The target was an acetyltransferase from Helicobacter, with the sequence: YKCASYISSKAFVWRNVKIGENCFILEDNTLQPFVEIGNNVTLWSGNHLGHRSIVRDNCFITSHCVISGFCEIGENTFIGVNSCVADNVKIARDNFIALGSVINKNTQENTIYRGNPAEAAKISAKKFCKVGG

The starting antibody Fv, numbered sequentially along its heavy chain (HC) and light chain (LC), was: VH: EVQLQESGPSLVKPSQTLSLTCSVTGDVEFVLIWSWIRKFPGNKLEYMGYILVDGGTVYHPSLKSRISITRDTSKNQYYLQLNSVTTEDTATYYCASFFQGVWGAGTTVTVSS VL: DIVLTQSPATLSVTPGDSVSLSCRASQSISNALHWYQQKSHESPRLLIKYASTRMSGIPSRFSGSGSGTDFTLSINSVETEDFGMYFCQQSAGLLSTFGGGTKLEIK

Predicted complex (target, then binder):
């Protein structure tokens, strides 16, 4: 039984893209050719899904994420703001990808992956970049 | 782990604004969607709305003219404002993390003159 | 709006009985259906996510099944600690909704 999907008129969806039921695809998303989107997928604003990549059921991808080509995003996975996934990477099911993460290797299921929060270095910016001297 | 705790008044008069605070502690970087949910007398649950880490909000249509969900990331606090309350807004109010299934303890608010 | 209808409203059983709680969605939500337990004076506790995935620490007597519009929470051999309210929640829509609940009580 089919459930309608919402696709913003300001999203760029190539004609060779498949989108399942009950999806919400907001503005400024780019879905390149042969991308497949499963059911119940939410793409918030401004993501890029590279060619031939697959997003499985129940994924929630927030804003400004970049999924490179030939990726697979396993079901029930959350991808936080401004994260990126290298080409040909498989994200396993039930993953939580924290904001700002760089994923360049296949992941294990049911696992949290996080980017590195900014921390102050011991060397000052002026000394490192020789500003003012 | 993430811990959520609601705070605010337990009694509000009709026509006033209900203001609640959700304080978040623990692994706060993993809470990207913050939700407000209320439970009415009689055990009915209503999902009032949520706010994303980037500030985007989604509100229940019946509350859209009266509700505001905001945040202060420097304090790890999330706020609910519900304007022009009536006795029908009497409920236990919860904040919750959307995907982690973690709820605060809840705070009971009575709207009465 | 996606409406979730839970049945029965009340289920009276003796410890040791096996029971099934129903949640029906007004439109297909694939497997985006979650089950919560709420005991008196406690916060809701997530039991099952995505129709059938049991949360860590939840006893194996709890199981979930279904897809599309019809979903079931099963409790094999109810224990005294299992009495309370059970709610379903959908995450398919942009705004989530809850069912009306099923009260599991001692006969």
């Amino acid at each position: 039984y089919k459930c309608a999907s919402y696709i913003s008129s300001k999203a760029f969806v190539w004609r060779n893209v498949k989108i399942g039921e009950n999806c919400f695809i907001l503005e400024d998303n780019t879905l390149q050719p042969f991308v497949e989107i499963g059911n119940n997928v939410t793409l918030w604003s401004g993501n890029h899904l590279g060619h031939r990549s697959i997003v499985r059921d129940n994924c929630f991808i927030t804003s400004h994420c970049v999924i490179s080509g030939f990726c697979e995003i396993g079901e029930n996975t959350f991808i936080g703001v401004n994260s990126c996934v290298a080409d040909n990477v498989k994200i396993a099911r039930d993953n939580f990808i924290a904001l700002g993460s760089v994923i360049n290797k296949n992941t294990q299921e049911n696992t949290i992956y996080r980017g590195n929060p900014a921390e102050a270095a011991k060397i000052s910016a002026k000394k490192f970049c020789k500003v003012g001297g | 782990e993430v811990q959520l705790q609601e705070s605010g008044p337990s009694l509000v008069k009709p026509s006033q604004t209900l203001s609640l605070t959700c304080s978040v502690t623990g692994d706060v970087e993993f809470v990207l969607i913050w939700s407000w949910i209320r439970k009415f007398p009689g055990n009915k649950l209503e999902y009032m709305g949520y706010i994303l880490v980037d500030g985007g909000t989604v509100y229940h249509p019946s509350l859209k003219s009266r509700i505001s969900i905001t945040r202060d990331t420097s304090k790890n606090q999330y706020y609910l404002q519900l304007n022009s309350v009536t006795t029908e807004d009497t409920a236990t109010y919860y904040c919750a993390s959307f995907f982690q299934g973690v709820w605060g303890a809840g705070t009971t608010v009575t709207v009465s003159s | 709006d996606i409406v979730l209808t839970q049945s029965p409203a009340t289920l009276s059983v003796t410890p040791g009985d096996s029971v099934s709680l129903s949640c029906r969605a007004s439109q297909s939500i694939s497997n985006a259906l979650h089950w919560y337990q709420q005991k008196s004076h406690e916060s809701p506790r997530l039991l099952i996510k995505y129709a059938s995935t049991r949360m860590s620490g939840i006893p194996s007597r709890f199981s979930g099944s279904g897809s599309g519009t019809d979903f079931t929470l099963s409790i094999n051999s109810v224990e005294t600690e299992d009495f309370g309210m059970y709610f379903c929640q959908q995450s398919a829509g942009l705004l989530s909704t809850f069912g009306g609940g099923t009260k599991l009580e001692i006969k």

All structures and binding effects were computed rather than measured, and may be mistaken.

The first variant combined HC p.Tyr50Phe in CDR-H2 with LC p.Gly93Trp in CDR-L3. The tyrosine had only grazed target Trp44, and the glycine had scarcely reached target Asn22 and Phe24. What the pair did to predicted binding was strengthen it. HC Phe50 packed against target Trp44, and LC Trp93 against target Cys3 and Phe24. The pose shifted: LC Lys49 formed a salt bridge with target Asp94, and LC Ala92 traded its backbone hydrogen bond to target Asn22 for packing. Closer aromatic packing or the shift itself may have helped, but neither replacement could be credited alone. Both entered the parent sequence, the best design so far.

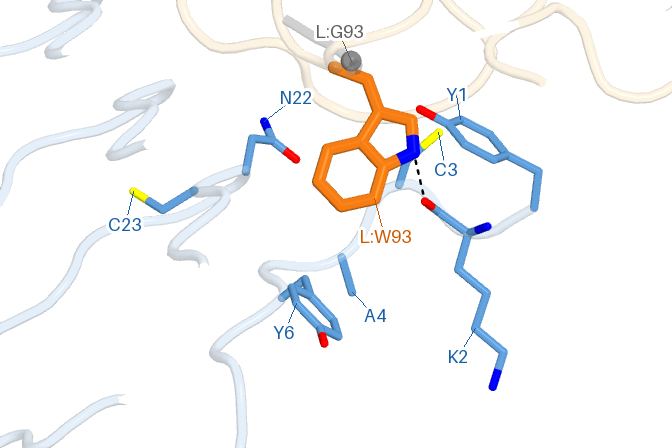
LC p.Gly93Trp is shown near target Cys3, Tyr6 and Asn22, with the old residue gray, the new one orange and the target blue. Here and below, any dashes link polar atoms that lie close in one sampled model; a bond that most other predictions lack is treated as absent in the text.

LC p.Ala92Tyr enlarged a CDR-L3 residue that had rested against target Asn22. Predicted binding deteriorated sharply versus the parent sequence. No reliable pose emerged, so the new contacts were unknown. A phenol ring may have been too large for a space that suited a methyl group, and alanine was kept.

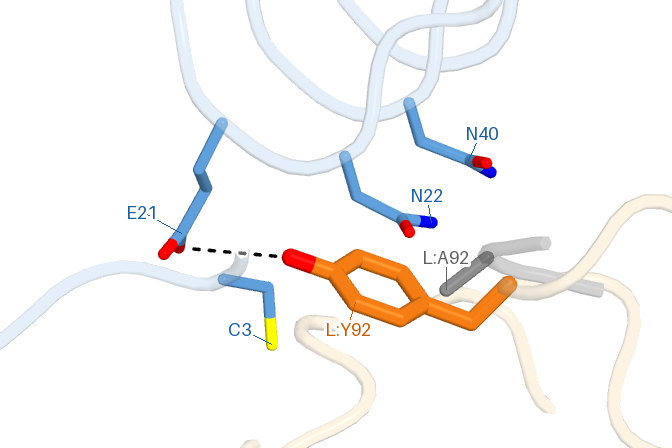
LC p.Ala92Tyr is shown with target Cys3, Glu21, Asn22 and Asn40.

HC p.Val58Thr put a hydroxyl in place of a methyl on a CDR-H2 residue that had packed against target Trp44. In the modelled complex, this was a roughly affinity-neutral change. Threonine made only glancing contact with the indole, which suggested that close packing here contributed little. The parent sequence retained valine.

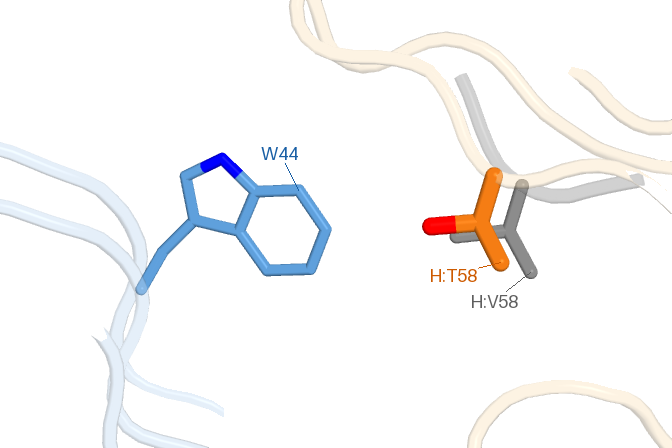
HC p.Val58Thr is shown beside target Trp44.

The next variant paired HC p.Trp34Phe in CDR-H1 with the reversion LC p.Trp93Gly. HC Trp34 had made no lasting target contact, whereas LC Trp93 had lain against target Cys3 and Phe24. Together, the replacements pushed predicted binding essentially nowhere. HC Phe34 also lacked a stable contact, and LC Gly93 just brushed target Phe24. The LC Lys49 salt bridge disappeared, as did packing between HC Phe30 and target Ala98. These contacts and the LC tryptophan thus seemed dispensable, unless the HC replacement had offset their loss. Neither replacement was kept.

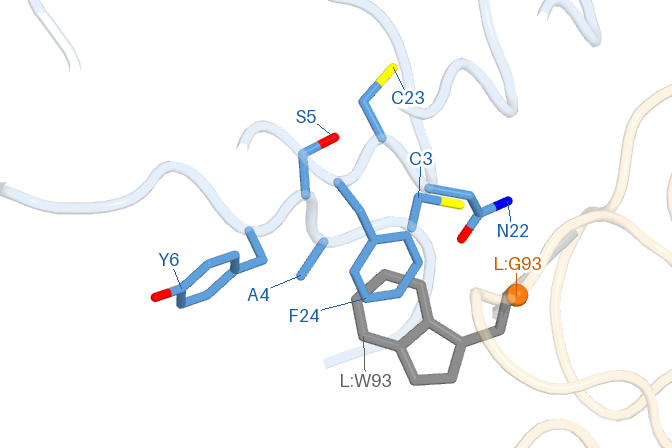
LC p.Trp93Gly is shown with target Cys3, Asn22 and Phe24.

LC p.Leu94Val shortened a CDR-L3 side chain that had spanned target Phe24, Thr42 and Trp44. For predicted binding to the target, the replacement was beneficial. Valine kept only the Phe24 contact, but LC Gln27 gained a hydrogen bond to target Asn22, LC Trp93 packed against that same residue, and LC Ala92 met target Asn40. The LC Lys49 salt bridge and a hydrogen bond from LC Ser28 to target Glu21 were lost. The smaller side chain probably let its neighbours settle against the two target asparagines. Valine joined the parent sequence.

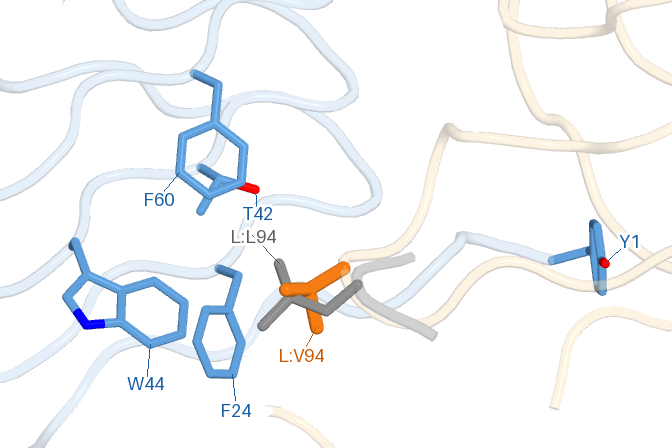
LC p.Leu94Val is shown with target Phe24, Thr42 and Trp44.

HC p.Phe50Gly was then combined with LC p.Ile29Met and LC p.Ser30His, the latter two in CDR-L1. The phenylalanine had packed against target Trp44, the isoleucine backbone had hydrogen-bonded to target Asn40, and the serine had skimmed target Asn39, Asn40 and Asp57. Their net effect was to leave predicted binding about as it was. HC Gly50 lost contact, LC Met29 preserved the backbone bond, and LC His30 hydrogen-bonded to target Glu21 while packing against target Asn39. The histidine may have compensated for the missing phenyl ring, although the effects could not be separated. None was carried forward.

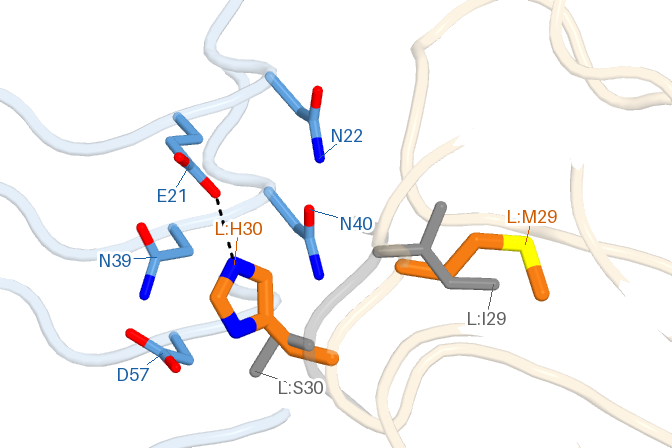
LC p.Ser30His and LC p.Ile29Met are shown with target Glu21, Asn39 and Asn40.

LC p.Ile29Val removed one carbon from the residue whose backbone had bonded to target Asn40. Computed binding deteriorated relative to the parent sequence. Valine lost the hydrogen bond and hardly reached that asparagine. Because isoleucine and methionine had both supported the bond, a larger hydrophobic side chain probably held the loop's backbone in position. Isoleucine stayed.

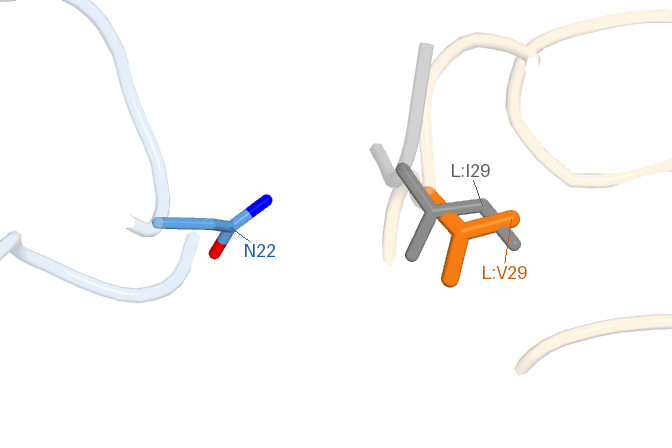
LC p.Ile29Val is shown near target Asn22.

HC p.Val31Ile lengthened a CDR-H1 residue that had no persistent contact with the target. For the complex, this was predicted to be an affinity-neutral change. Isoleucine found no partner either, so the added carbon apparently had nothing to pack against. The parent sequence was unchanged.

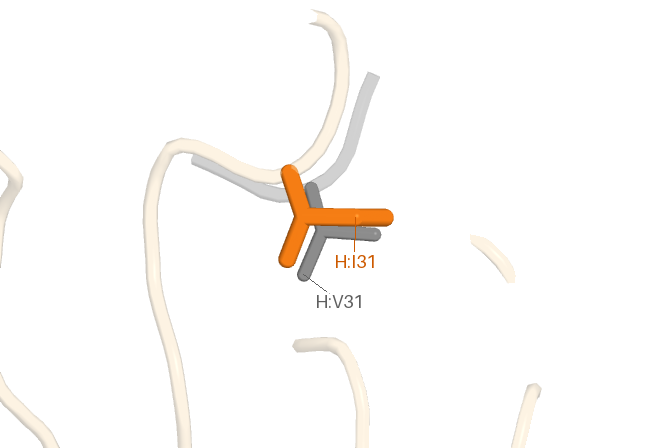
HC p.Val31Ile is shown with no target residue close enough to be drawn.

LC p.Tyr50Gln replaced a CDR-L2 ring that had lain against target Asn58 and Asn76. The replacement pushed predicted binding downward. Glutamine reached only Asn76, and a new contact between HC Leu52 and target Thr62 did not make up the difference. A broad, rigid ring probably covered the two asparagines better than a flexible amide could, and tyrosine was retained.

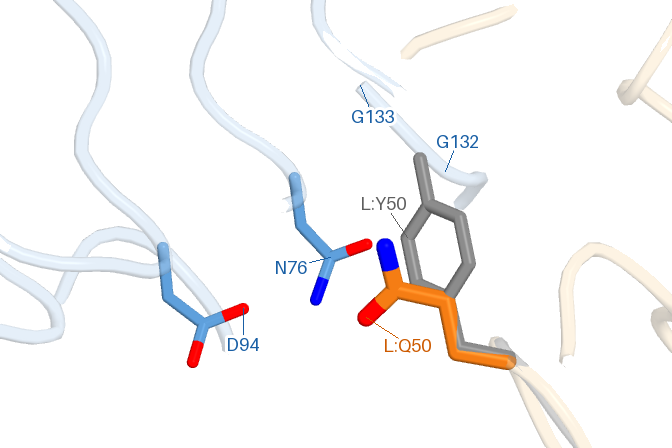
LC p.Tyr50Gln is shown near target Asn76 and Asp94, with the old binder laid onto the new pose.

Another variant joined the reversion HC p.Phe50Tyr to HC p.Leu52Gln. Both old CDR-H2 residues had packed against target Trp44, and the leucine had also met target Phe60. For modelled binding, the pair was severely detrimental. The binder could not be placed with confidence, leaving no new contacts to inspect. Adding two polar groups beside an aromatic patch may have been costly. Tyrosine had been accommodated in the starting design, which cast more suspicion on glutamine without isolating it. Both were discarded.

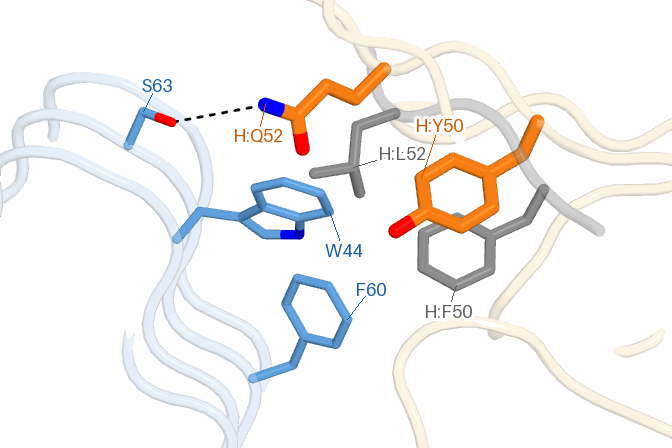
HC p.Leu52Gln and HC p.Phe50Tyr are shown with target Trp44, Phe60 and Ser63.

HC p.Leu32Asp introduced a carboxylate in CDR-H1, where leucine had packed against target Phe78 and Phe96. What this did to predicted binding was strengthen it. Aspartate only grazed the two rings, and HC Ile33 lost contact with target Phe78. However, HC Val31 now reached target Leu99, and HC Phe50 reached target Phe60. The aspartate's own contacts did not explain the gain, which may have come from its neighbours repacking. It was adopted into the parent sequence.

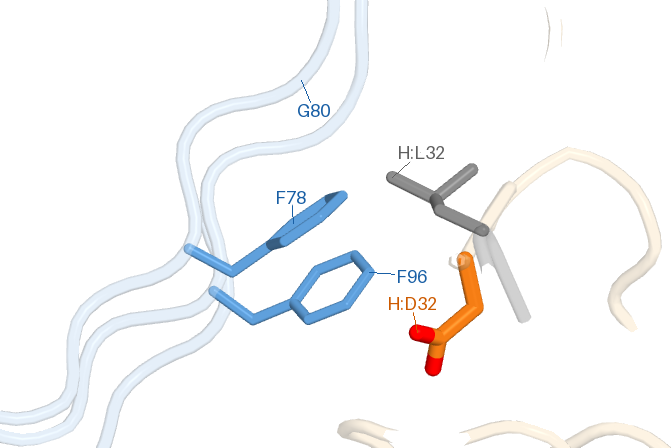
HC p.Leu32Asp is shown with target Phe78, Gly80 and Phe96.

HC p.Phe30Leu and HC p.Val31Ile in CDR-H1 came together with HC p.Gly101Lys in CDR-H3. The phenylalanine had touched target Phe96, Ala98, Ile112 and Arg114, the valine had touched target Leu99, and the glycine had no steady partner. Predicted binding improved over the parent sequence. HC Leu30 kept target Phe96 and Ile112, HC Ile31 kept target Leu99, and HC Lys101 made no lasting contact. Nearby, HC Asp27 formed a salt bridge with target Arg114, HC Glu29 met target Pro117, and HC Ile33 regained target Phe78, while HC Leu52 and HC Phe99 left target Phe60. The smaller leucine may have freed the arginine to pair with an acid, but no replacement was isolated. All three were carried forward.

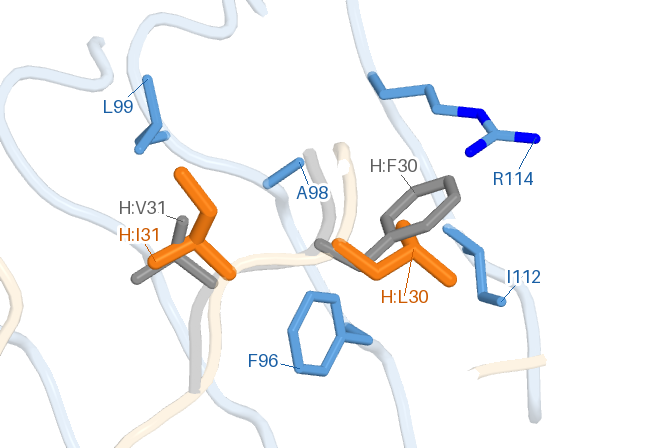
HC p.Phe30Leu and HC p.Val31Ile are shown with target Phe96, Leu99, Ile112 and Arg114.

HC p.Asp54Gln in CDR-H2 was paired with LC p.Val94Asn. The aspartate had hydrogen-bonded to target Ser63, and the valine had packed against target Phe24. In the modelled complex, this was a strongly affinity-reducing change. Both new residues preserved those contacts, yet LC Gln27 lost its bond to target Asn22, and LC Trp93 left target Asn22 and Phe24. The location of these losses suggested that a polar residue at LC position 94 had unsettled the loop, although removing the HC charge could also have mattered. Neither replacement was retained.

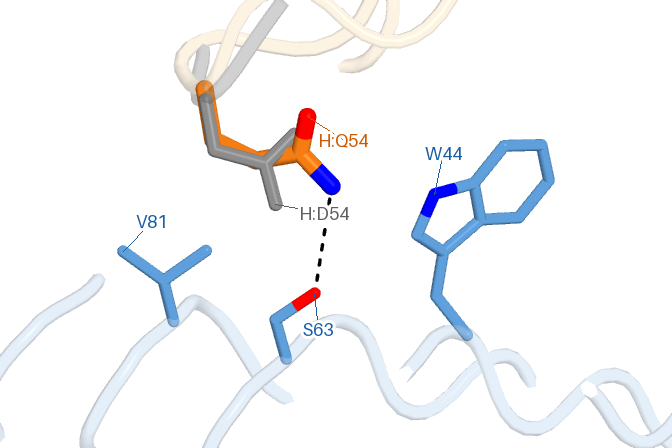
HC p.Asp54Gln is shown with target Trp44, Ser63 and Val81.

LC p.Val94Leu restored the starting residue where valine had contacted only target Phe24. The reversion pushed expected binding downward. Leucine again spanned target Phe24, Thr42 and Trp44, but LC Gln27 lost its bond to target Asn22, LC Ala92 left target Asn40, and HC Leu52 left target Thr62. This mirrored the earlier shortening and supported the inference that leucine made its extra contacts at its neighbours' expense. Valine was kept.

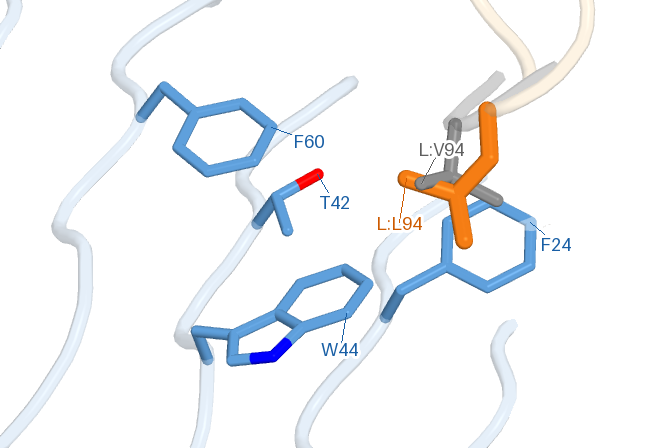
LC p.Val94Leu is shown with target Phe24, Thr42, Trp44 and Phe60.

The best design overall carried p.Phe30Leu, p.Val31Ile, p.Leu32Asp, p.Tyr50Phe and p.Gly101Lys on the HC, and p.Gly93Trp and p.Leu94Val on the LC. It was predicted to bind far better than the starting design, through a confidently modelled interface.

Its sequence was: VH: EVQLQESGPSLVKPSQTLSLTCSVTGDVELIDIWSWIRKFPGNKLEYMGFILVDGGTVYHPSLKSRISITRDTSKNQYYLQLNSVTTEDTATYYCASFFQKVWGAGTTVTVSS VL: DIVLTQSPATLSVTPGDSVSLSCRASQSISNALHWYQQKSHESPRLLIKYASTRMSGIPSRFSGSGSGTDFTLSINSVETEDFGMYFCQQSAWVLSTFGGGTKLEIK

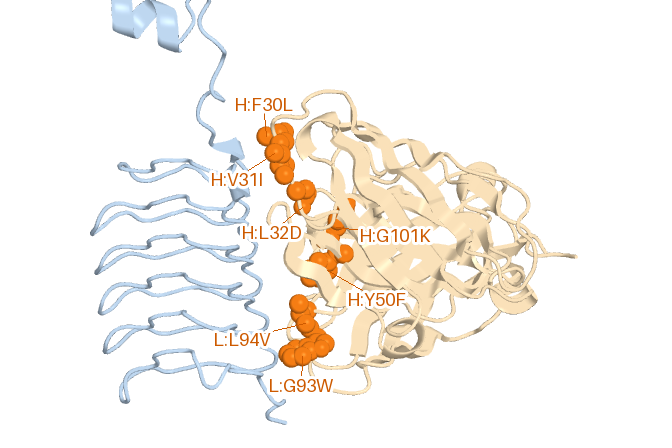
The final complex is shown with the target pale blue, the binder pale orange and the side chains that differ from the start as orange spheres.

Overall, the predictions favored hydrophobic cover for the target's aromatic residues. HC Phe50 and HC Leu52 met target Trp44, while HC Leu30, Ile33, Phe98 and Phe99 shared target Phe60, Phe78 and Phe96, although the last three HC positions were never varied. Polar partners completed the interface, with HC Asp27 at target Arg114, HC Asp54 at target Ser63 and LC Gln27 at target Asn22.

Single replacements gave the clearest preferences: small alanine at LC 92, compact valine at LC 94, isoleucine over valine at LC 29, an aromatic ring at LC 50, and aspartate over leucine at HC 32. The predictions disfavored extra bulk at LC 92 or 94 and, on the evidence of paired replacements only, polar amides at HC 52 or LC 94. They tended to reward side chains that let neighbouring residues fit, even when those side chains touched less of the target themselves.